# Side Chains at a Nanobody–HEPN Domain Interface

The target is a HEPN domain-containing protein, and the chain shown may be one domain of it.

Target sequence: MIKEFQYYINNNLVRKGSPDKIEAEALIKKAEGRIKFSIKTREINENTAPYIFEDIYECLREASQSLMSLKGYKPYSHEVIISFFKKFCNFEEQDVDTFNRYRILRNKTIYRGERVSSEKCKEALNFLVIFLPKIKKEFILQI

Starting nanobody, numbered sequentially along the chain: EVQLVESGGGLVQAGGSLRLSCVASGINIEDYMMAWYRQPPGNERDWVATILDDLTGYADSVKGRFTVSRDNAKNTLYLQMNSLEPEDTATYYCWDFDHRIWGQGTLVTVSS

Here is the predicted structure of the unmutated complex.
Amino acid sequence: MIKEFQYYINNNLVRKGSPDKIEAEALIKKAEGRIKFSIKTREINENTAPYIFEDIYECLREASQSLMSLKGYKPYSHEVIISFFKKFCNFEEQDVDTFNRYRILRNKTIYRGERVSSEKCKEALNFLVIFLPKIKKEFILQI
Amino acid sequence: EVQLVESGGGLVQAGGSLRLSCVASGINIEDYMMAWYRQPPGNERDWVATILDDLTGYADSVKGRFTVSRDNAKNTLYLQMNSLEPEDTATYYCWDFDHRIWGQGTLVTVSS
């Protein structure tokens, strides 16, 4: 269950520091690089899907974390990002819920060995094409 | 040097159509995730459409009316805008996610 953002501050799952534009720029650039050097360079099939899915998720996570860096927050867990979206961003609830479902799926692949089908990976790529521009809009507005 | 140049804007009546172009130099647009954003007068820039290879995505406000495409041989990104409404009035910008470069934009004005 996603808690209010203050819960994560009180429990040391996110740290508040000074806004860090250099880190934010580095994170957003790393996210963009995943598209160019990993996601676009491989066809999605049953063998590649788990690895491409991880890169899709990490692309979105790094872009999202760049927004946190612009406000000086450093998360120690990925679920903090969901709470950050709800407190500080104007994203549609459906998009935030979809990103959170991909966070949960990525955790299952790592800790339970759950397989990602090519169909699920293609769904995630379609989401990337819609959600990443919305994250980038928020990034542009804050710099 | 990377450069993006938008064109094709103008004055059109509601219900009309326009096609915007964005000619790129210094990069091959085929290699990148490209987008259209728009800035209504007195408002913030907002996302319109994105293209990555054959995948496209659209903001809800334009879905079904606008189509993004590219012509890799001409190194040009297009936005076909149909069934235009007064709320589509904005300066339209193309965007390269990798280089984070805007052009001057092209103004679209939709009158009643």

The structures are computed models, and whether each change raises, lowers or preserves binding was likewise judged by computation, not by measurement.

## The CDR1 Loop

The first variant made two changes in CDR1, D31N/M33E. The predicted consequence was greatly weakened binding, and the starting nanobody remained the working design. In that design, the binder's Asp31 had only a marginal contact with the target's Lys40, while its Met33 lay against Val129, Leu132 and Pro133. The model could not place either new side chain with confidence, so there are no new contacts to compare. A likely contributor is M33E, which would bring a negative charge to a nonpolar patch that had suited methionine. The two changes were made together, however, so their effects cannot be separated.

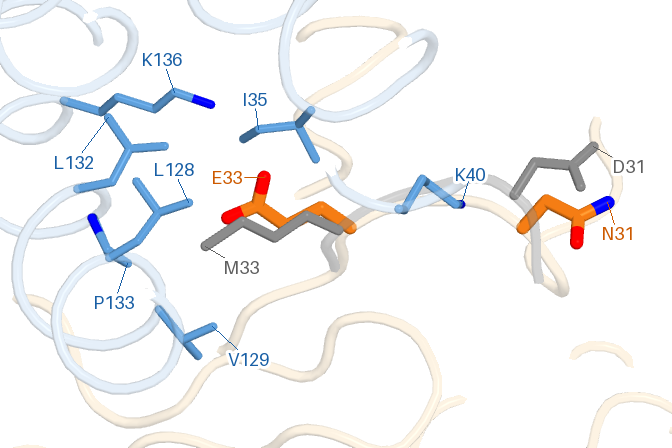
M33E and D31N in close-up, with the old side chains gray, the new ones orange and target residues including Val129, Leu132, Pro133 and Lys40 blue. Only one of the repeated predictions is pictured each time, with dashes for its possible hydrogen bonds; the text follows the consensus of the predictions, so the two can differ.

## The Tip of CDR3

The next variant carried a single change in CDR3, D98E. It showed improved predicted binding to the target and became the working design. Asp98 had sat at the margin of the target's Glu32 and Lys36, and Glu98 was just as marginal, now beside Gly33. The change keeps the negative charge and lengthens the side chain by one carbon. Elsewhere, the binder's Trp95 gained contact with Lys136, but Arg100 now lay near that same lysine, a pairing of like charges, and Asp60 came close to Glu92, another such pairing. These contacts do not clearly account for the improvement.

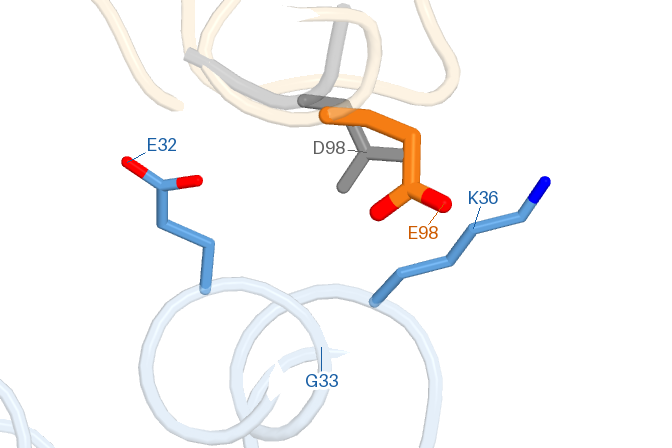
D98E in close-up, with the target's Glu32, Gly33 and Lys36.

N28D/R100S then paired a CDR1 change with one in CDR3. It was predicted to leave affinity for the target about as it was, so neither change was carried forward. Residue 28 had no steady contact with the target as either Asn or Asp. At position 100, the arginine had formed a salt bridge with Glu25 while lying close to the like-charged Lys136; Ser100 instead hydrogen-bonded to Lys136. One plausible reading is that losing the salt bridge was offset by relief from the neighboring positive charge. The variant also lost the unfavorable approach of Asp60 to Glu92.

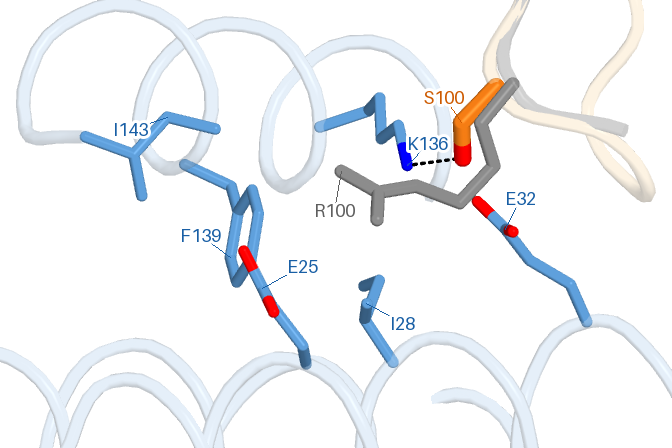
R100S in close-up, with target residues including Glu25, Glu32 and Lys136.

## The CDR2 Loop

L52G/L55I altered two leucines in CDR2. Its predicted consequence was much weaker binding, and the working design was unchanged. Leu52 had lain against the target's Ile35, Lys40 and Val129, and Leu55 against Leu125 and Val129. Neither replacement was placed confidently. Glycine has no side chain with which to fill the space left by Leu52, which probably contributed to the loss. Isoleucine is a much milder substitution, but this variant does not test it alone.

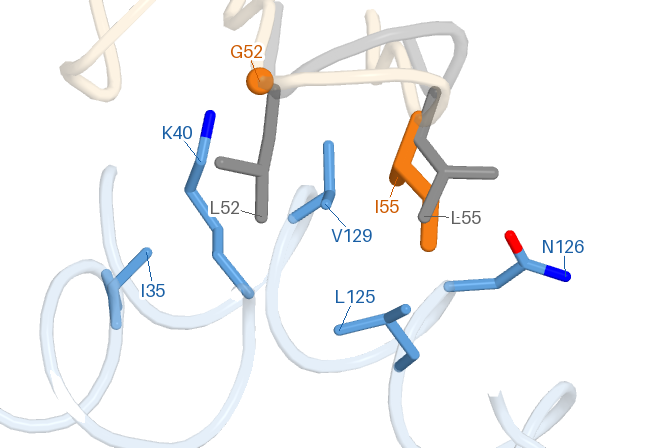
L55I and L52G laid onto the earlier design's pose, with target residues including Ile35, Lys40, Leu125 and Val129.

## Arg100 in CDR3

R100Y returned to position 100 with a single change. The variant showed a large reduction in predicted binding, and Arg100 stayed in the working design. The tyrosine gave up the salt bridge with Glu25 but lay against the target's Ile28 and Phe139 and hydrogen-bonded to Glu32. Other binder residues gained contacts too: Thr50 with the backbone of Val129, Leu55 with Asn126, and Trp95 with Ile140. On contacts alone the variant looks well supplied, so they do not explain the result. Loss of the positive charge is not a sufficient explanation either, since N28D/R100S also lost it and came out about even.

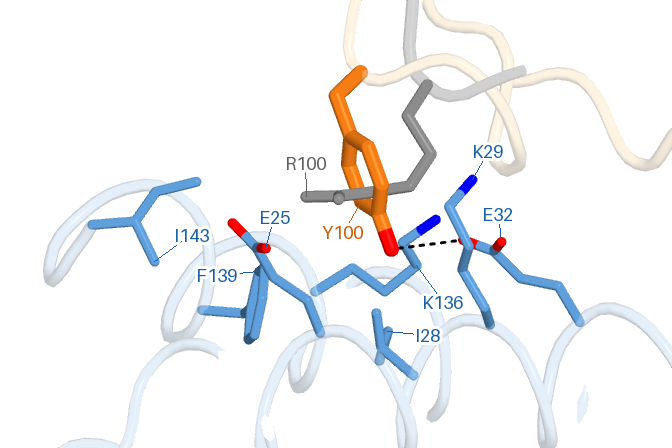
R100Y in close-up, with target residues including Glu25, Ile28, Glu32 and Phe139.

## CDR1 and CDR2 Together

D31G/L55F joined a change in each of the first two loops. It was predicted to improve affinity for the target, and both changes entered the working design. Asp31 had been only marginally in contact with Lys36 and Lys40; at Gly31, the binder's backbone hydrogen-bonded to Lys40, replacing a similar bond from Glu30. In CDR2, Phe55 reached Lys122, Leu125 and Asn126, whereas Leu55 had touched Leu125 and Val129. Thr50 also gained a hydrogen bond to the backbone of Val129, while Tyr32 lost its contacts with Lys36. The larger aromatic surface of Phe55 may have helped, but the credit cannot be divided between the two changes.

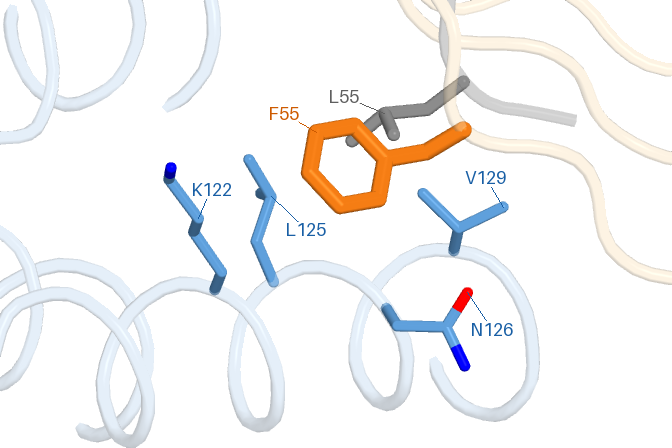
L55F in close-up, with the target's Lys122, Leu125, Asn126 and Val129.

## CDR2 and CDR3 Together

F55T/R100S changed one residue in each loop. The predicted consequence was weaker binding, and the working design kept both original residues. Thr55 touched Asn126 and Val129 but lost Phe55's contacts with Lys122 and Leu125. Arg100 now formed salt bridges with both Glu25 and Glu32, and Ser100 kept only a hydrogen bond to Glu32. Loss of that charge pairing, together with a smaller side chain at position 55, is a reasonable explanation, though the shares of the two changes remain unknown.

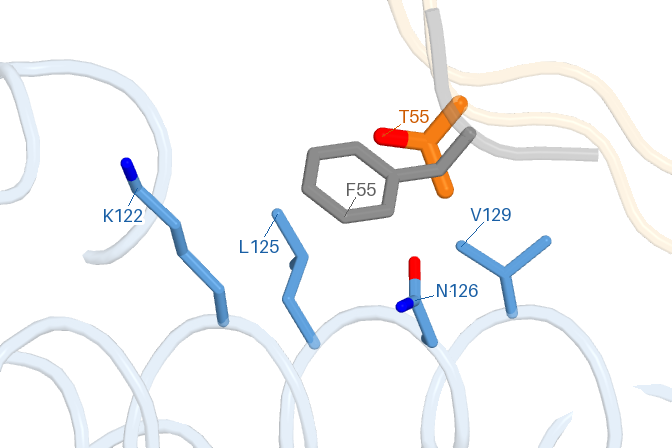
F55T in close-up, with the target's Lys122, Leu125, Asn126 and Val129.

F55T/G57Y kept its changes within CDR2. This variant showed far poorer predicted binding than the working design, which was retained. Gly57 sat at the edge of Val129 and Ile130, with little contact to either. Neither new residue was positioned with confidence. Tyrosine is far bulkier than glycine, and crowding at position 57 may have contributed, but F55T was present as well.

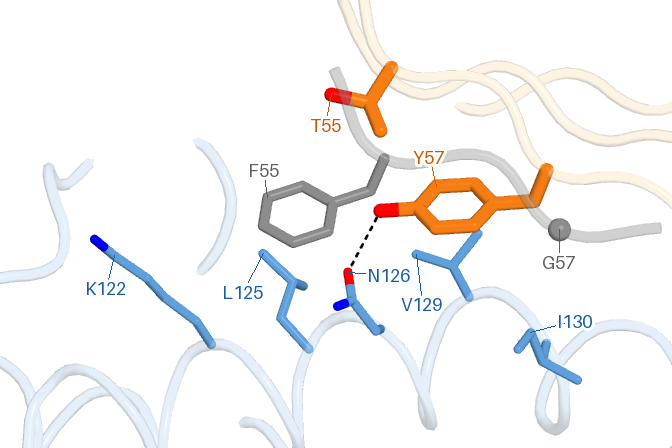
G57Y and F55T in close-up, with target residues including Leu125, Val129 and Ile130.

G57N/E98D tested position 57 again, this time alongside the acid in CDR3. It was predicted to weaken affinity for the target severely, and neither change was kept. Glu98 had by now come to lie against the target's Lys36. Aspartate has the same charge but is shorter, so it may reach that lysine less well. Asparagine, like tyrosine, adds a side chain where glycine has none. The model gave no dependable position for either residue, which leaves the cause open.

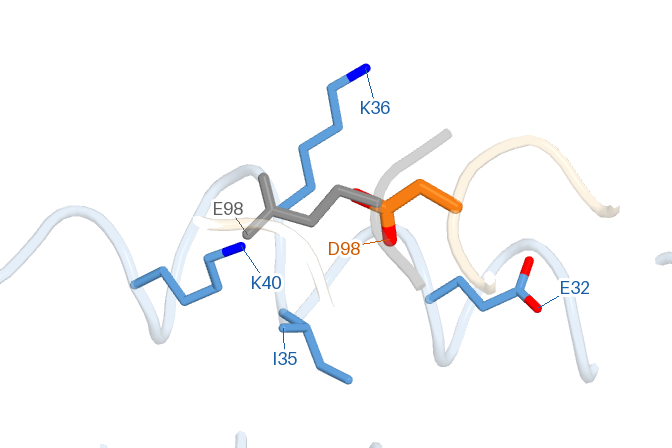
E98D in close-up, with the target's Glu32, Ile35, Lys36 and Lys40.

## His99 and Gly57

H99R was a single change beside Glu98. Its predicted consequence was weakened binding, and His99 remained in place. The histidine had only a slight contact with Lys36, and Arg99 had no steady contact at all. Tyr32 and Glu98 gained contacts with Lys36 and Ile35 respectively, but the hydrogen bonds from Gly31 to Lys40 and from Thr50 to Val129 disappeared. Arginine adds positive charge near a lysine, which probably works against it here.

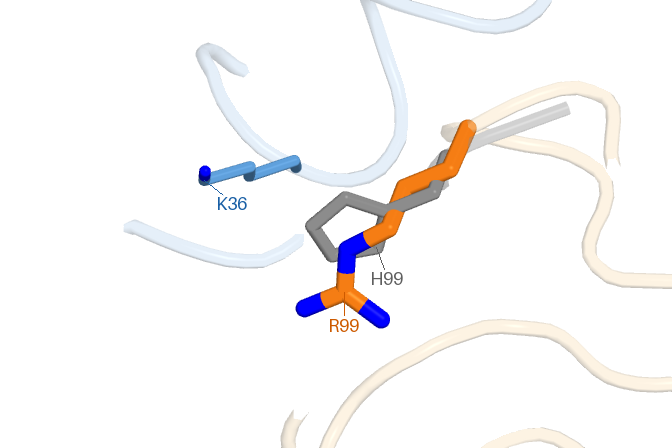
H99R in close-up, with the target's Lys36.

G57P changed position 57 alone. The variant showed greatly reduced predicted binding, and Gly57 stayed in the working design. Because nothing else was altered, the loss can be assigned to this change. Glycine made so little contact with Val129 and Ile130 that lost contacts cannot be the main cause. Proline is more rigid, and the loop may depend on glycine's small size or flexibility, but Pro57 could not be placed reliably enough to show this.

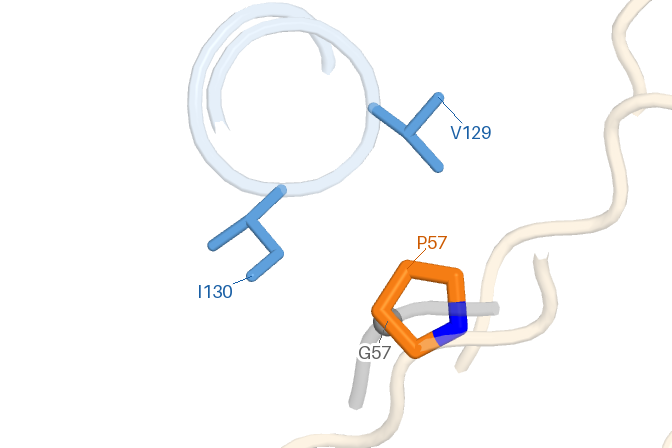
G57P in close-up, with the target's Val129 and Ile130.

## Thr50, Trp95 and Phe97

T50Y/R100N combined a larger residue in CDR2 with a neutral one in CDR3. It was predicted to weaken affinity for the target by a wide margin, and the working design stood. Thr50 lay against Val129 and Pro133, and its side chain hydrogen-bonded to the backbone of Val129. Arg100 paired with Glu25 and Glu32. Tyrosine may be too large for the first site, and asparagine lacks the charge for the second. With no trustworthy placement of either residue, the two effects cannot be told apart.

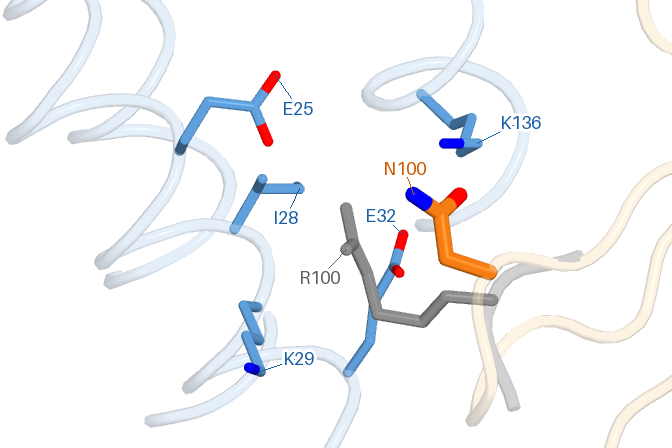
R100N laid onto the earlier design's pose, with target residues including Glu25, Glu32 and Lys136.

T50V/F97D again altered Thr50, now with a CDR3 aromatic. The predicted consequence was a large loss of binding, and both original residues were retained. Valine is close to threonine in size but has no hydroxyl group for the hydrogen bond to Val129. Phe97 had lain against Glu32, Leu132 and Pro133. An aspartate there would put negative charge beside a glutamate and two nonpolar residues, a likely source of trouble. Neither replacement settled into a confident position, and neither was tested alone.

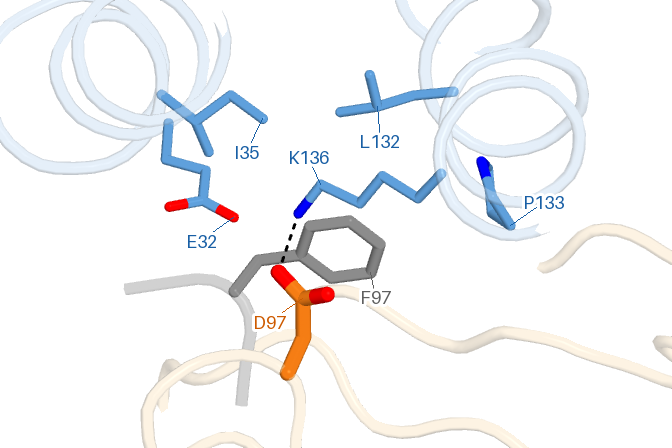
F97D in close-up, with target residues including Glu32, Leu132 and Pro133.

W95M/F97K replaced two aromatic residues in CDR3. This variant showed a steep drop in predicted binding, and the working design kept both aromatics. Trp95 had rested against Lys136, and Phe97 held the same contacts as before. Lysine could in principle attract Glu32, but it brings charge to Leu132 and Pro133 and gives up phenylalanine's aromatic ring. That exchange probably contributed, although W95M may have mattered too and neither new side chain was modelled with confidence.

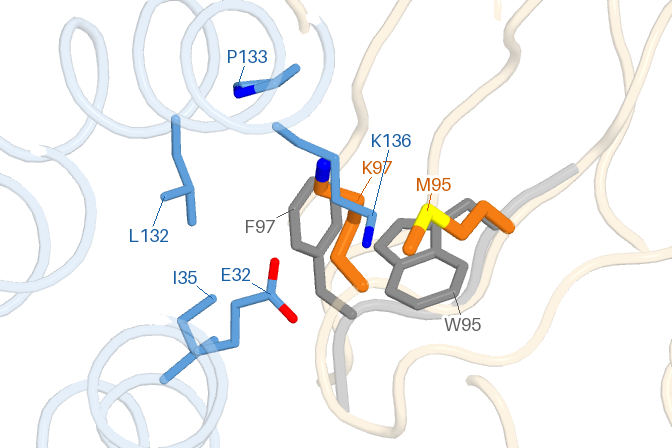
F97K and W95M laid onto the earlier design's pose, with target residues including Glu32, Leu132, Pro133 and Lys136.

F97W kept an aromatic at position 97 but enlarged it. It was predicted to weaken affinity for the target, so Phe97 stayed. Trp97 preserved every contact of the phenylalanine and added Lys136. Met33 also gained Leu128, and Glu98 formed a salt bridge with Lys36. Against these gains, Thr50 lost its hydrogen bond to the backbone of Val129. The larger ring may have disturbed the surrounding fit, since added contact did not bring better predicted binding.

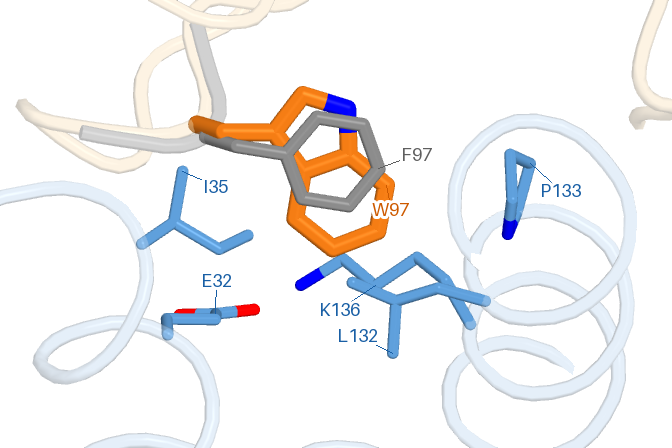
F97W in close-up, with target residues including Glu32, Leu132, Pro133 and Lys136.

## CDR1 and CDR2 Revisited

Y32H/F55L changed CDR1 and restored leucine at position 55. The predicted consequence was stronger binding, and both changes were carried forward. Tyr32 had no steady contact in the working design, and His32 gained only a slight one with Lys40. Leu55 returned to Leu125 and Val129, giving up Lys122 and Asn126. Meanwhile, Glu98 gained contact with Ile35 and a salt bridge with Lys40, as Asp53 lost its own salt bridge with that lysine. Why the exchange should be favorable is not clear from the contacts, and the two changes cannot be ranked.

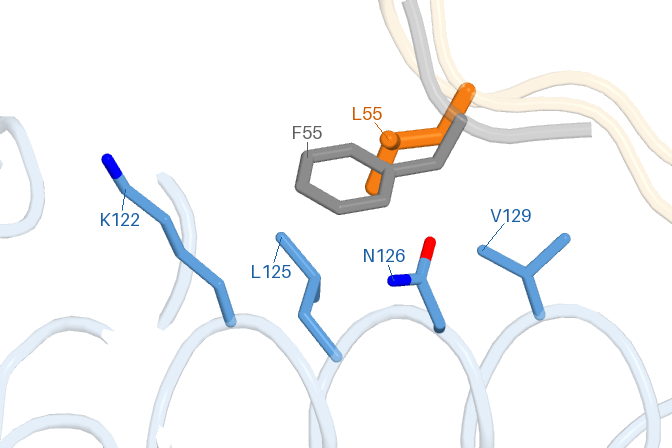
F55L in close-up, with the target's Lys122, Leu125, Asn126 and Val129.

## The Resulting Design

The Y32H/F55L variant was the best overall, with predicted binding far better than that of the starting nanobody. It differs from the start by D31G, Y32H and D98E; position 55 is leucine again.

Final sequence: EVQLVESGGGLVQAGGSLRLSCVASGINIEGHMMAWYRQPPGNERDWVATILDDLTGYADSVKGRFTVSRDNAKNTLYLQMNSLEPEDTATYYCWDFEHRIWGQGTLVTVSS

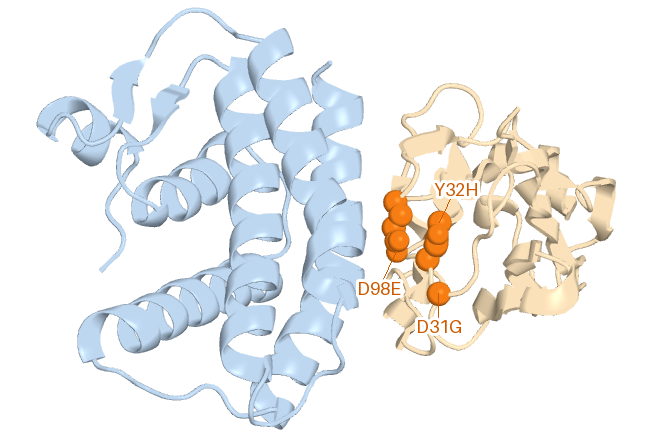
The whole final complex, with the target pale blue, the binder pale orange and the side chains that differ from the start shown as orange spheres.

## What This Target Wants from a Binder

The predictions favor a nonpolar center bordered by matched charges. Met33, Leu52, Leu55 and Phe97 of the binder meet a surface that includes the target's Ile35, Leu125, Val129, Leu132 and Pro133. Phenylalanine is the best residue tried at position 97: tryptophan alone was worse, while aspartate and lysine failed badly in paired variants. Position 55 accepted both leucine and phenylalanine in improved designs, whereas both variants with threonine lost ground alongside other changes. Thr50 suits its site through modest size and a hydrogen bond to the backbone of Val129, though its replacements were never tested alone.

Around this center, charge and length matter. A glutamate at position 98 is favored over aspartate and in the final model pairs with Lys40. Arg100 faces Glu32; tyrosine there was much worse, but serine once came out about even, so the arginine is favored rather than strictly required. Extra positive charge at position 99, near Lys36, is best avoided.

Gly57 should be left alone: proline by itself was predicted to be very damaging, and the paired variants with tyrosine and asparagine fared no better. Gly31 and His32 belong to the best design, but their separate contributions remain unresolved. Finally, F97W and R100Y show that more contacts need not mean stronger predicted binding.